Side-chain changes in a minibinder against an acidic helical site

A helical surface that mixes carboxylates with leucine, valine and methionine poses a double problem: a binder has to cover the nonpolar side chains without stripping water from charges that it leaves unpartnered. The site considered here was such a surface, on a DUF222 domain-containing protein from Actinokineospora.

Target sequence: MPADSAALTQELAWTSLRGHPAPELFLTRLRAGIATWEAAIADLDAGGSAAAALDEVTGAFDMEADFADQTRDAIEMTRLDVGTAAHRFLVLLIPIRRDLIRANHRPVARLRKAVSLERRTQSRWRGPDGRAAAMVDRDLELEEVRVSAKAMLEEAATTADHLTRWRTST

The binder was a 63-residue minibinder that faced the site with two helices.

Starting sequence: DNEDYLREAIDIFLAQLRIVQRRFGGKDPSLYRLGVSNAKKRLRSKARERGIPESRYAWALAV

Computed backbone of the complex, before any changes:
Amino acid sequence: MPADSAALTQELAWTSLRGHPAPELFLTRLRAGIATWEAAIADLDAGGSAAAALDEVTGAFDMEADFADQTRDAIEMTRLDVGTAAHRFLVLLIPIRRDLIRANHRPVARLRKAVSLERRTQSRWRGPDGRAAAMVDRDLELEEVRVSAKAMLEEAATTADHLTRWRTST
Amino acid sequence: DNEDYLREAIDIFLAQLRIVQRRFGGKDPSLYRLGVSNAKKRLRSKARERGIPESRYAWALAV
């Protein structure tokens, strides 16, 4: 998902940013978001609550406003080196972060539908047939959630692997 | 692209049928039938959103 065709080198990017927290914080938060979703899906597969999963994954890829400020500060710290690998790397993180946050909205929205159906399985105002129908529909909606989340997580993992290679390459 | 979209919709549908079979097959015939019916409705609805004629996925509905 990094679309940088400006020939960024991973070694120069990490070396030039030594001591600045932004690249490591980004990678850490990206991997934490992936792990959060993987755990939530595993809990759902084990019969866990859709509502509990929703609480865990809402905002899974959100990063604090401080990350944006820290990235901006790092860009200012390197301002005389426009065109360097470090500068290009920091500039690339901004749209990557935005895309991850946006990508999280789709499976979260589907999970909200599953939570609504789950609530209907527990409603005293519905008869047994209504609760059973909601249970069936909840299970179908959870499959929609799994597929949507899997697609998002595959892209997020690809991004994390690219950033990791940038961190460790020569 | 409608071809990739339909392929995904069919894959989801088939996975949903496996879930319904696992949960209700041989245990609760009325919920099994309801689950199959609702999974079919979901596939038809997805196809209708893209104007995909039923002839292109009718084979999947026959399972």

All structures and binding outcomes below were computed, and none was measured. Each mutant was made from the best design so far, called the parent sequence, and compared with it.

The first mutant carried p.Arg42Leu in binder helix 2, where the arginine had lain against target Leu140 and formed salt bridges with Glu141 and Glu144. With leucine in place, predicted binding fell, and the mutation was set aside. No reliable placement of the binder emerged. Leucine could offer nonpolar contact but no positive charge, so the loss of both salt bridges was the likely cost.

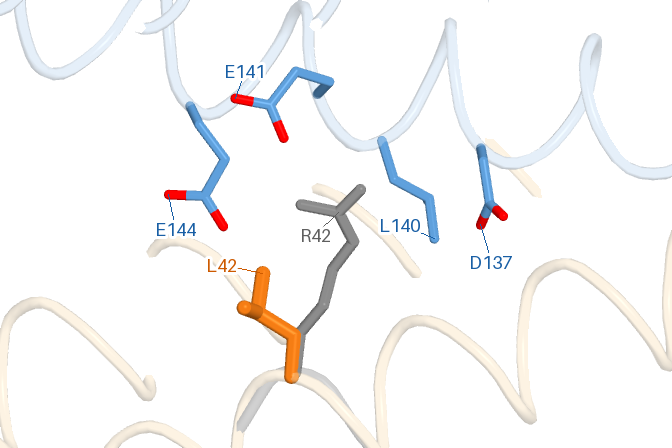
The p.Arg42Leu mutant overlaid on the parent's pose near target Asp137, Leu140, Glu141 and Glu144, with the old side chain gray, the new one orange and target residues blue. Dashes in these pictures mark polar contacts in a single prediction; a bond that most other predictions lack is treated as absent in the text.

The mutation p.Leu31Glu replaced a helix 2 leucine that had rested on target Ala132 and Val136. This variant lost predicted affinity and was dropped. The binder was modelled in another position, with Glu31 only grazing target Leu140. A carboxylate was probably a poor match for a nonpolar patch on an already acidic surface.

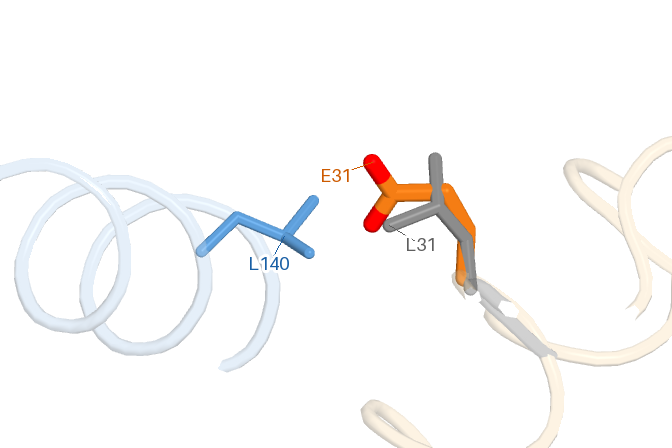
The p.Leu31Glu site and target Leu140, with the parent overlaid on the mutant's pose.

Further along helix 2, p.Asn38Trp replaced an asparagine that had hydrogen bonded to target Asp137. The binder carrying it was predicted to underperform the parent sequence by a wide margin, and could not be placed with confidence. The bulky indole plausibly failed to fit where a small amide had made a close polar contact.

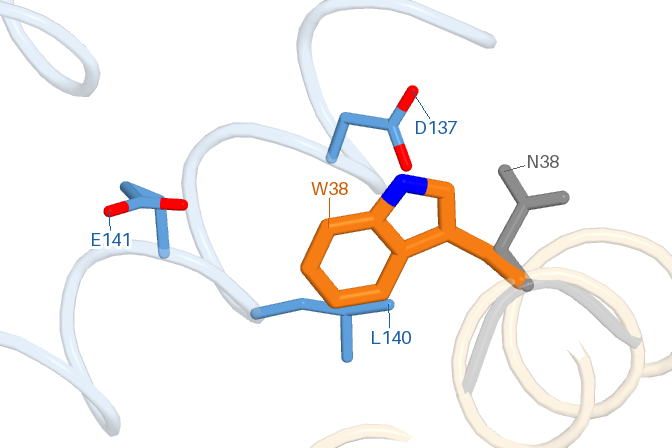
The p.Asn38Trp mutant overlaid on the parent's pose, beside target Asp137, Leu140 and Glu141.

In helix 1, p.Phe24Tyr added a hydroxyl to a ring that had packed against target Met135 and Val136. Compared with the parent sequence, its computed binding was judged far better. Tyr24 kept both contacts and hydrogen bonded to target Asp139, which likely explained the gain: one side chain now served both the nonpolar patch and its acidic edge. Binder Arg42 also came near the like-charged target Arg110. This mutant became the parent sequence.

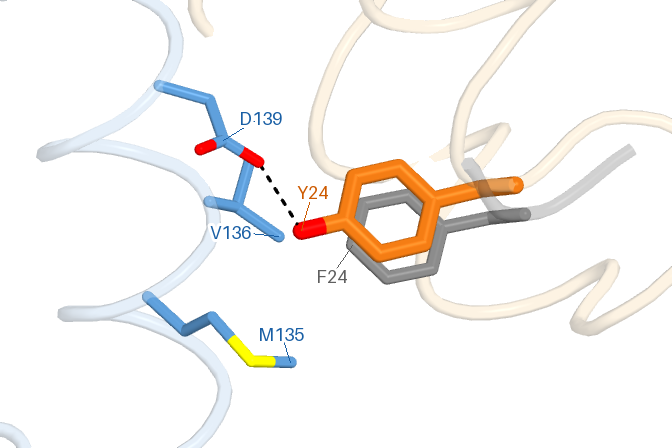
The p.Phe24Tyr site with target Met135, Val136 and Asp139.

The next mutant combined p.Ile12Lys and p.Gln16Tyr in helix 1. Ile12 had touched target Glu144 and Val147, while Gln16 had lain against target Leu140 and Glu143 and hydrogen bonded to the Leu140 backbone and to Glu144. The predicted effect was a far looser hold, with no dependable bound arrangement. Lost packing or lost hydrogen bonds could have been responsible, but this pair did not separate the two mutations.

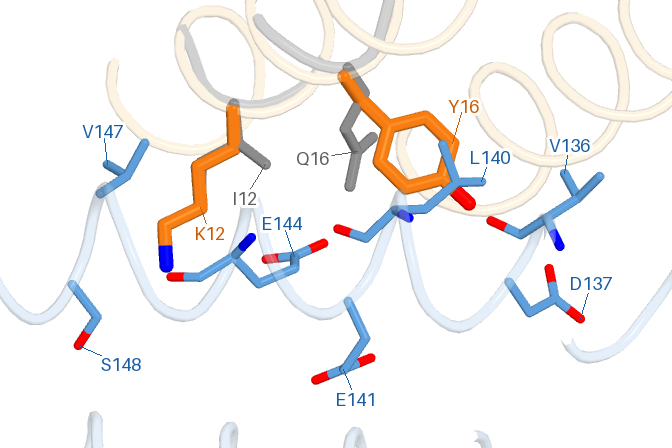
The p.Ile12Lys and p.Gln16Tyr mutant overlaid on the parent's pose, with target residues including Leu140, Glu144 and Val147.

The mutation p.Asp4Glu lengthened a helix 1 side chain that had made no consistent contact with the target. With it in place, predicted binding stayed about level, and the parent sequence was retained. Glu4 found no lasting partner either, as expected for a charge-preserving swap outside the interface.

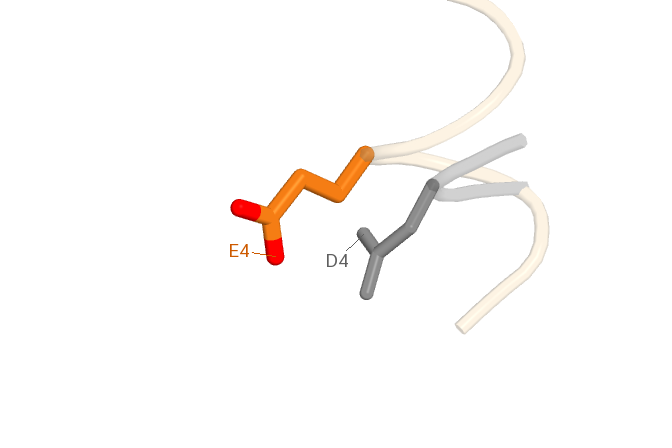
The p.Asp4Glu site, with no target residue close enough to draw.

In helix 2, p.Ala39Trp replaced an alanine that had only brushed target Leu140. The variant suffered a large loss of predicted affinity, and its position on the target was uncertain. The light contact of alanine had apparently not meant spare room, and tryptophan may have crowded the interface or the binder's own helices.

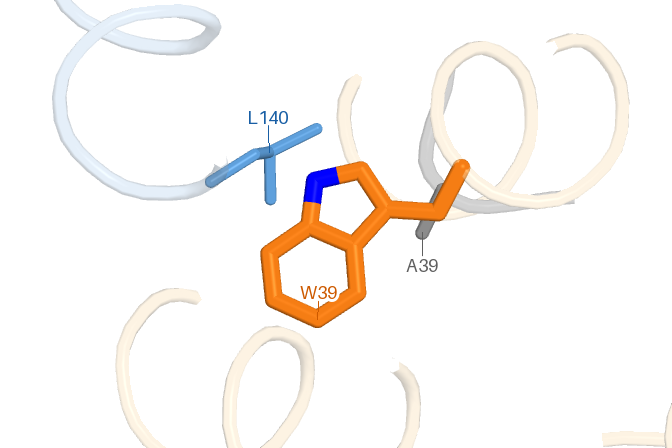
The p.Ala39Trp mutant overlaid on the parent's pose, next to target Leu140.

Then p.Gln16Tyr was made alone, removing the glutamine that had contacted target Leu140 and Glu143 and hydrogen bonded to the Leu140 backbone and Glu144. This binder fell far short of the parent sequence in modelled binding. It sat differently, with Tyr16 on target Met135 and Val136 and hydrogen bonded to Asp139, the partners of binder Tyr24 in the parent. The ring probably could not fit the glutamine's place, and its new contacts did not compensate.

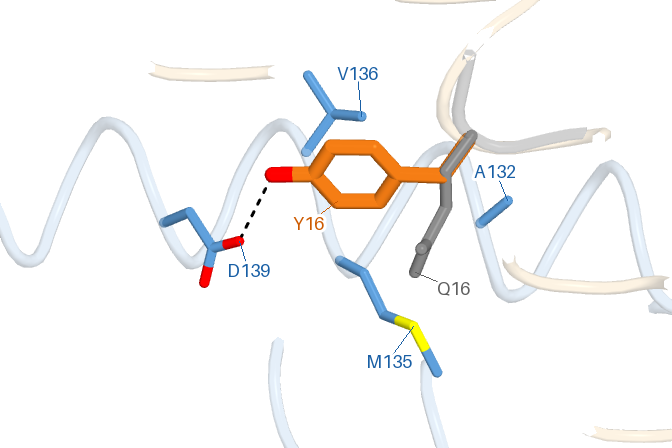
The p.Gln16Tyr site with target Ala132, Met135, Val136 and Asp139, the parent overlaid on the mutant's pose.

The mutation p.Gln16Arg put a positive charge in place of the same glutamine, beside target Leu140, Glu143 and Glu144. Against the parent sequence, its predicted binding was judged far worse, and no trustworthy pose was found. Although the charge complemented the nearby glutamates, the position seemed to depend more on glutamine's size and its hydrogen bond to the target backbone.

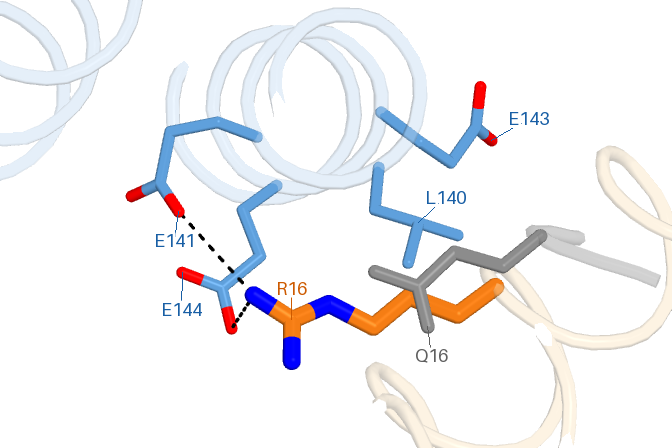
The p.Gln16Arg site with target Leu140, Glu141, Glu143 and Glu144.

Another helix 1 mutant paired p.Asp4Glu with p.Ile19Met. Asp4 had lacked a steady partner, and in this parent Ile19 had scarcely reached target Asp139 and Glu143. The computed effect was a tighter hold, and both mutations entered the parent sequence. Met19 packed against target Asp139, Leu140 and Glu143, while Glu4 remained unengaged. Elsewhere, binder Leu34 gained contact with target Val136, and binder Gln16 lost its hydrogen bond to target Glu144. Since p.Asp4Glu alone had been neutral, the gain probably came from methionine, whose longer, unbranched chain could settle along the target helix.

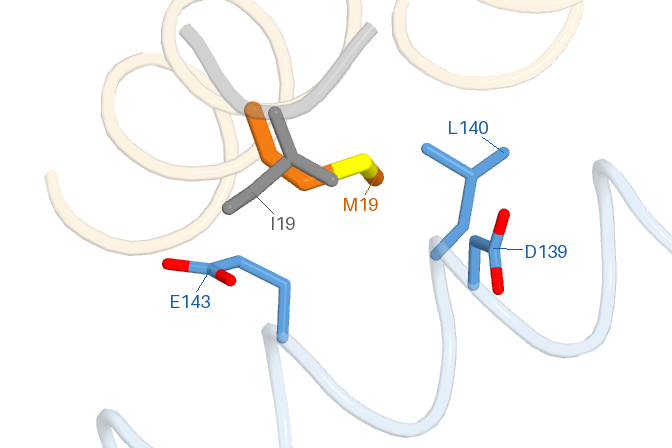
The p.Ile19Met site with target Asp139, Leu140 and Glu143.

The mutation p.Glu8Gln neutralized a helix 1 glutamate that, in the new parent, had formed a salt bridge with target Arg106. With glutamine in place, predicted binding was essentially level, and the mutation was not adopted. Gln8 made only glancing contact with that arginine. The bridge seemed to contribute little, as is common for ion pairs exposed to water.

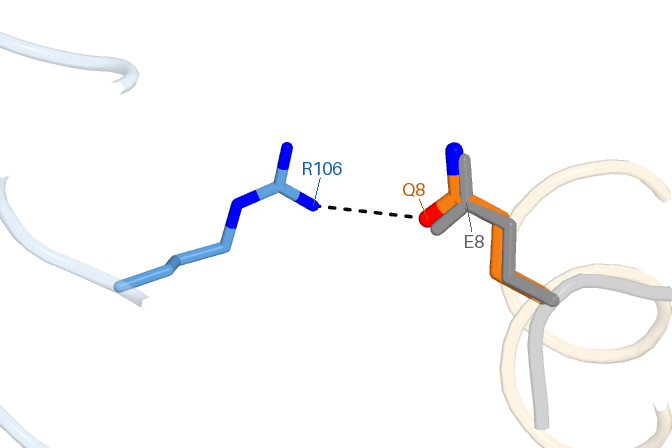
The p.Glu8Gln site with target Arg106.

In helix 2, p.Arg42Tyr replaced the arginine that had lain against target Leu140 and Glu141, near Arg110, and formed salt bridges with Glu141 and Glu144. The variant lost a great deal of predicted affinity. The binder adopted another pose, with Tyr42 against target Met135. Both an aliphatic and an aromatic replacement had now fared poorly, suggesting that pairing with the glutamates outweighed any repulsion from target Arg110.

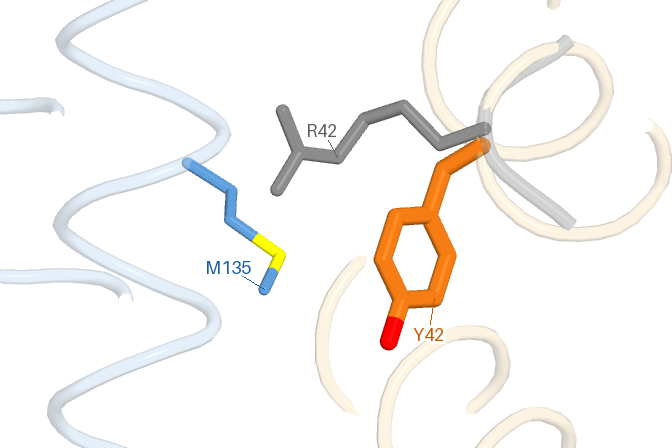
The p.Arg42Tyr site and target Met135, with the parent overlaid on the mutant's pose.

The mutations p.Val36Thr, in helix 2, and p.Pro53Asp, in a loop, were made together at positions with no persistent target contact. The binder carrying them roughly matched the parent sequence in predicted binding, and neither was kept. The new residues also stayed off the target, which probably explained why the added polarity mattered little.

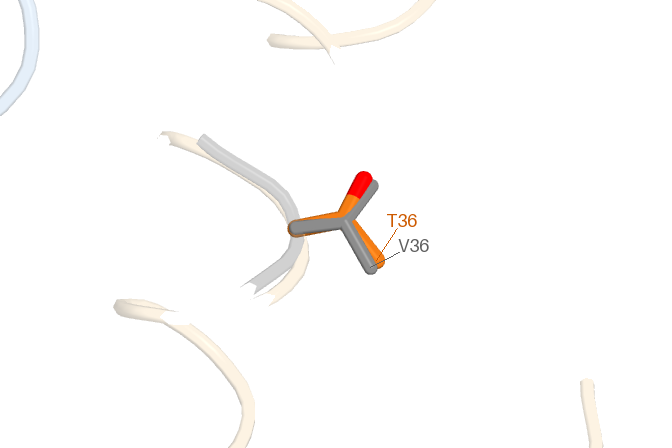
The p.Val36Thr site, with no target residue within drawing distance.

Next, p.Ile12Lys was made alone, replacing the helix 1 isoleucine that had rested on target Glu144 and Val147. Set against the parent sequence, its computed binding was judged worse. Yet Lys12 kept both contacts and hydrogen bonded to target Ser148, and binder Gln16 regained its hydrogen bond to target Glu144. The contacts did not explain the decline, although partly burying a charge beside valine may have carried a cost.

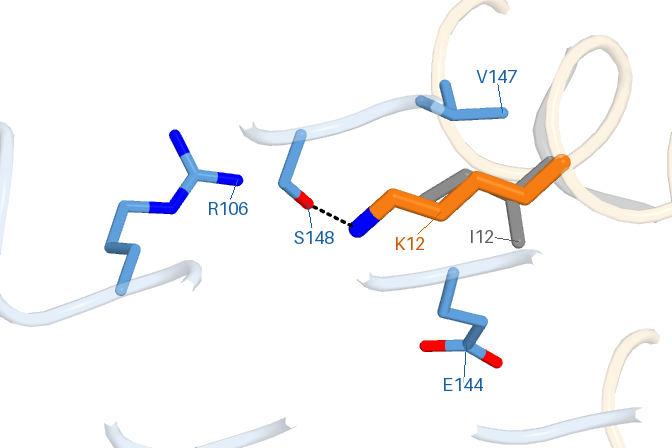
The p.Ile12Lys site with target Arg106, Glu144, Val147 and Ser148.

The neighbouring mutation p.Phe13Ser removed a large ring that had made no regular contact with the target. The predicted hold was neither appreciably tighter nor looser, and the parent sequence stood. Ser13 did not engage the target either, so this position probably faced away from the site.

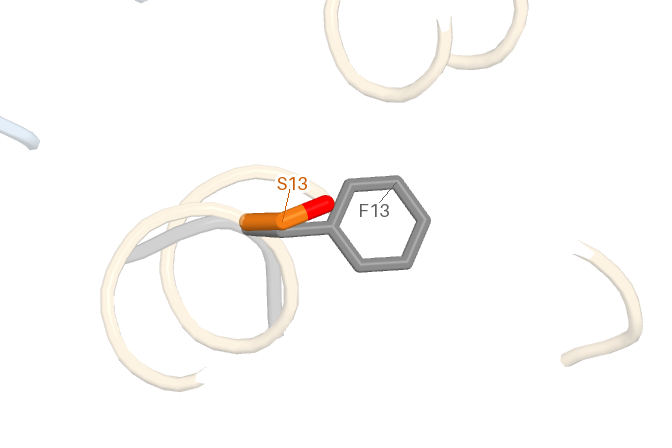
The p.Phe13Ser site, with no target residue near enough to appear.

The pair p.Arg23Lys and p.Tyr24Ile altered adjacent helix 1 residues. Arg23 had packed and formed a salt bridge with target Asp139, close to Arg138, while Tyr24 had covered target Met135 and Val136 and hydrogen bonded to Asp139. With both mutations in place, predicted binding fell sharply. In a changed pose, Lys23 touched target Ala133 and Val136 and paired with Asp137, and Ile24 met target Leu140. Losing both links to Asp139 may have let the binder slip, though neither mutation could be blamed individually.

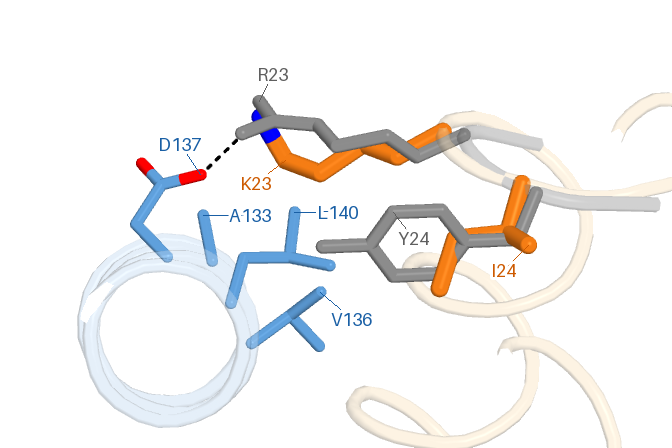
The p.Arg23Lys and p.Tyr24Ile sites with target Ala133, Val136, Asp137 and Leu140, the parent overlaid on the mutant's pose.

The single mutation p.Tyr24Arg replaced the same tyrosine, with its ring on target Met135 and Val136 and its hydrogen bond to Asp139. This variant lost much of its expected affinity and had no well-defined position on the target. Arginine could in principle have paired with the aspartate, but it probably could not replace the aromatic packing that phenylalanine and tyrosine had both supplied.

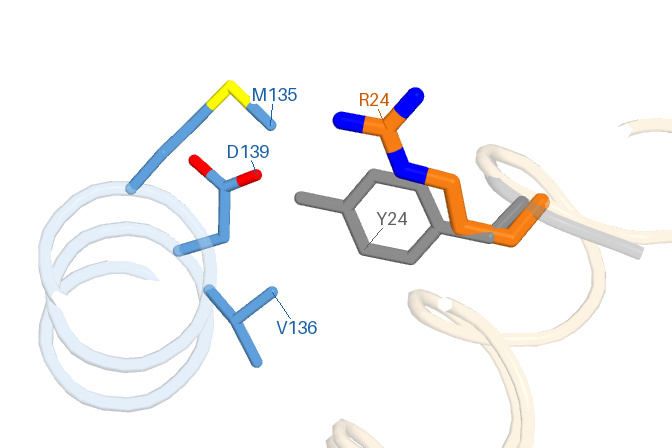
The p.Tyr24Arg site with target Met135, Val136 and Asp139.

In helix 2, p.Leu31Trp enlarged a residue that, in this parent, had contacted target Val136. The binder carrying it was about equal to the parent sequence in modelled binding, so leucine stayed. Trp31 spread over target Ala132, Met135 and Val136, while binder Tyr24 lost its contact with Met135, and these changes may have cancelled. Taken with the glutamate mutant, this suggested that nonpolar character mattered more here than size.

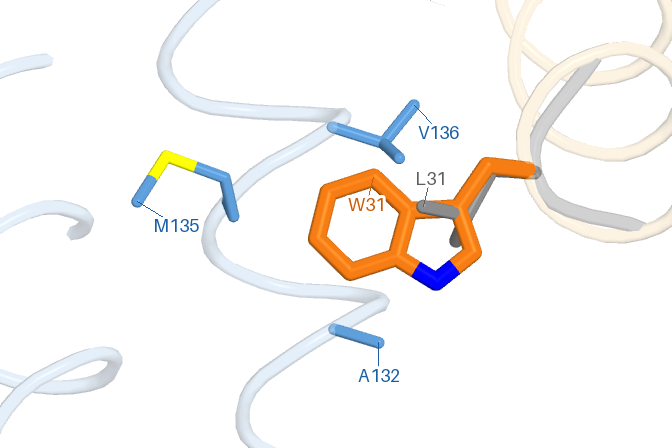
The p.Leu31Trp site with target Ala132, Met135 and Val136.

In helix 1, p.Ile12Lys was combined with p.Gln16His. Ile12 had packed against target Glu144 and Val147, and Gln16 against target Leu140 and Glu143, with a hydrogen bond to the Leu140 backbone. Relative to the parent sequence, predicted binding was judged far worse. Lys12 formed a salt bridge with target Glu144. His16 touched target Leu140, Glu143 and Glu144 and hydrogen bonded to Glu144, but lacked the backbone bond. Binder Ala15 and Tyr24 lost contact with target Glu143 and Met135 respectively, and binder Leu31 moved from target Val136 to Met135. The loss exceeded that from p.Ile12Lys alone, suggesting that histidine added a cost, perhaps through the missing backbone bond.

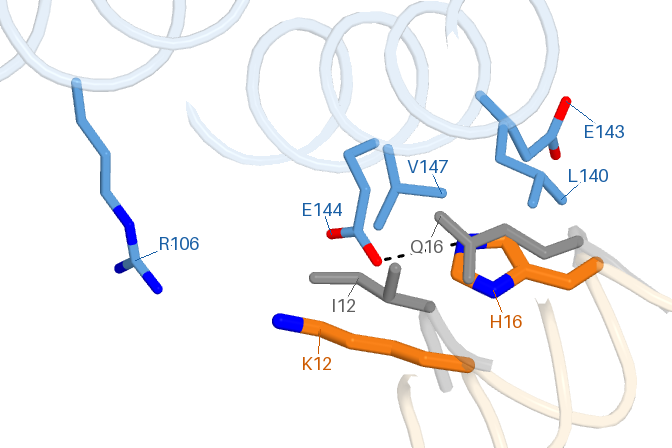
The p.Ile12Lys and p.Gln16His sites with target Arg106, Leu140, Glu143, Glu144 and Val147.

The best design overall carried p.Asp4Glu, p.Ile19Met and p.Phe24Tyr. Its predicted binding was far better than that of the starting sequence, and its interface was modelled with confidence.

Final sequence: DNEEYLREAIDIFLAQLRMVQRRYGGKDPSLYRLGVSNAKKRLRSKARERGIPESRYAWALAV

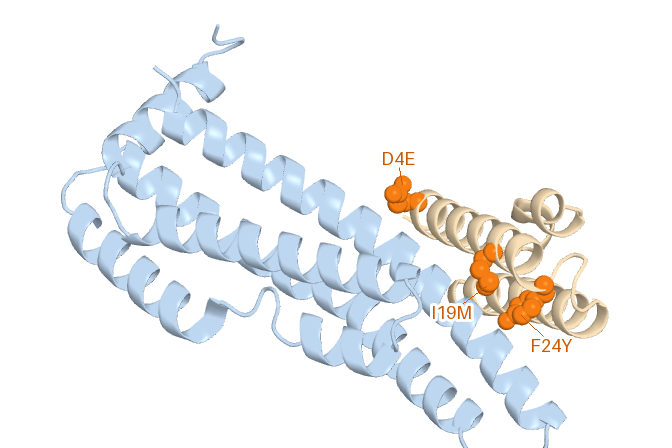
The whole final complex, with the target pale blue, the binder pale orange and the side chains that differ from the start as orange spheres.

Overall, the predictions favored a binder that covered target Met135, Val136, Leu140 and Val147 while offering well-placed polar groups to the surrounding carboxylates. On binder helix 1, this meant tyrosine at 24 for ring packing and a hydrogen bond to target Asp139, flexible methionine at 19, glutamine at 16 for the target Leu140 backbone, and nonpolar isoleucine at 12. On helix 2, it meant a hydrophobic residue at 31, compact residues at 38 and 39, and arginine at 42 for target Glu141 and Glu144. Binder Arg23 and Lys46 made further salt bridges, to target Asp139 and Glu144 respectively, although their separate contributions were not tested.

The predictions tolerated the substitutions tried at binder positions 4, 8, 13, 36 and 53. They disfavored lysine at 12, glutamate at 31, tryptophan at 38 or 39, loss of the ring at 24 or the charge at 42, and every replacement tried for Gln16. Although the site was acidic, adding positive charge at 12, 16 or 24 was no substitute in these models for a side chain that fitted.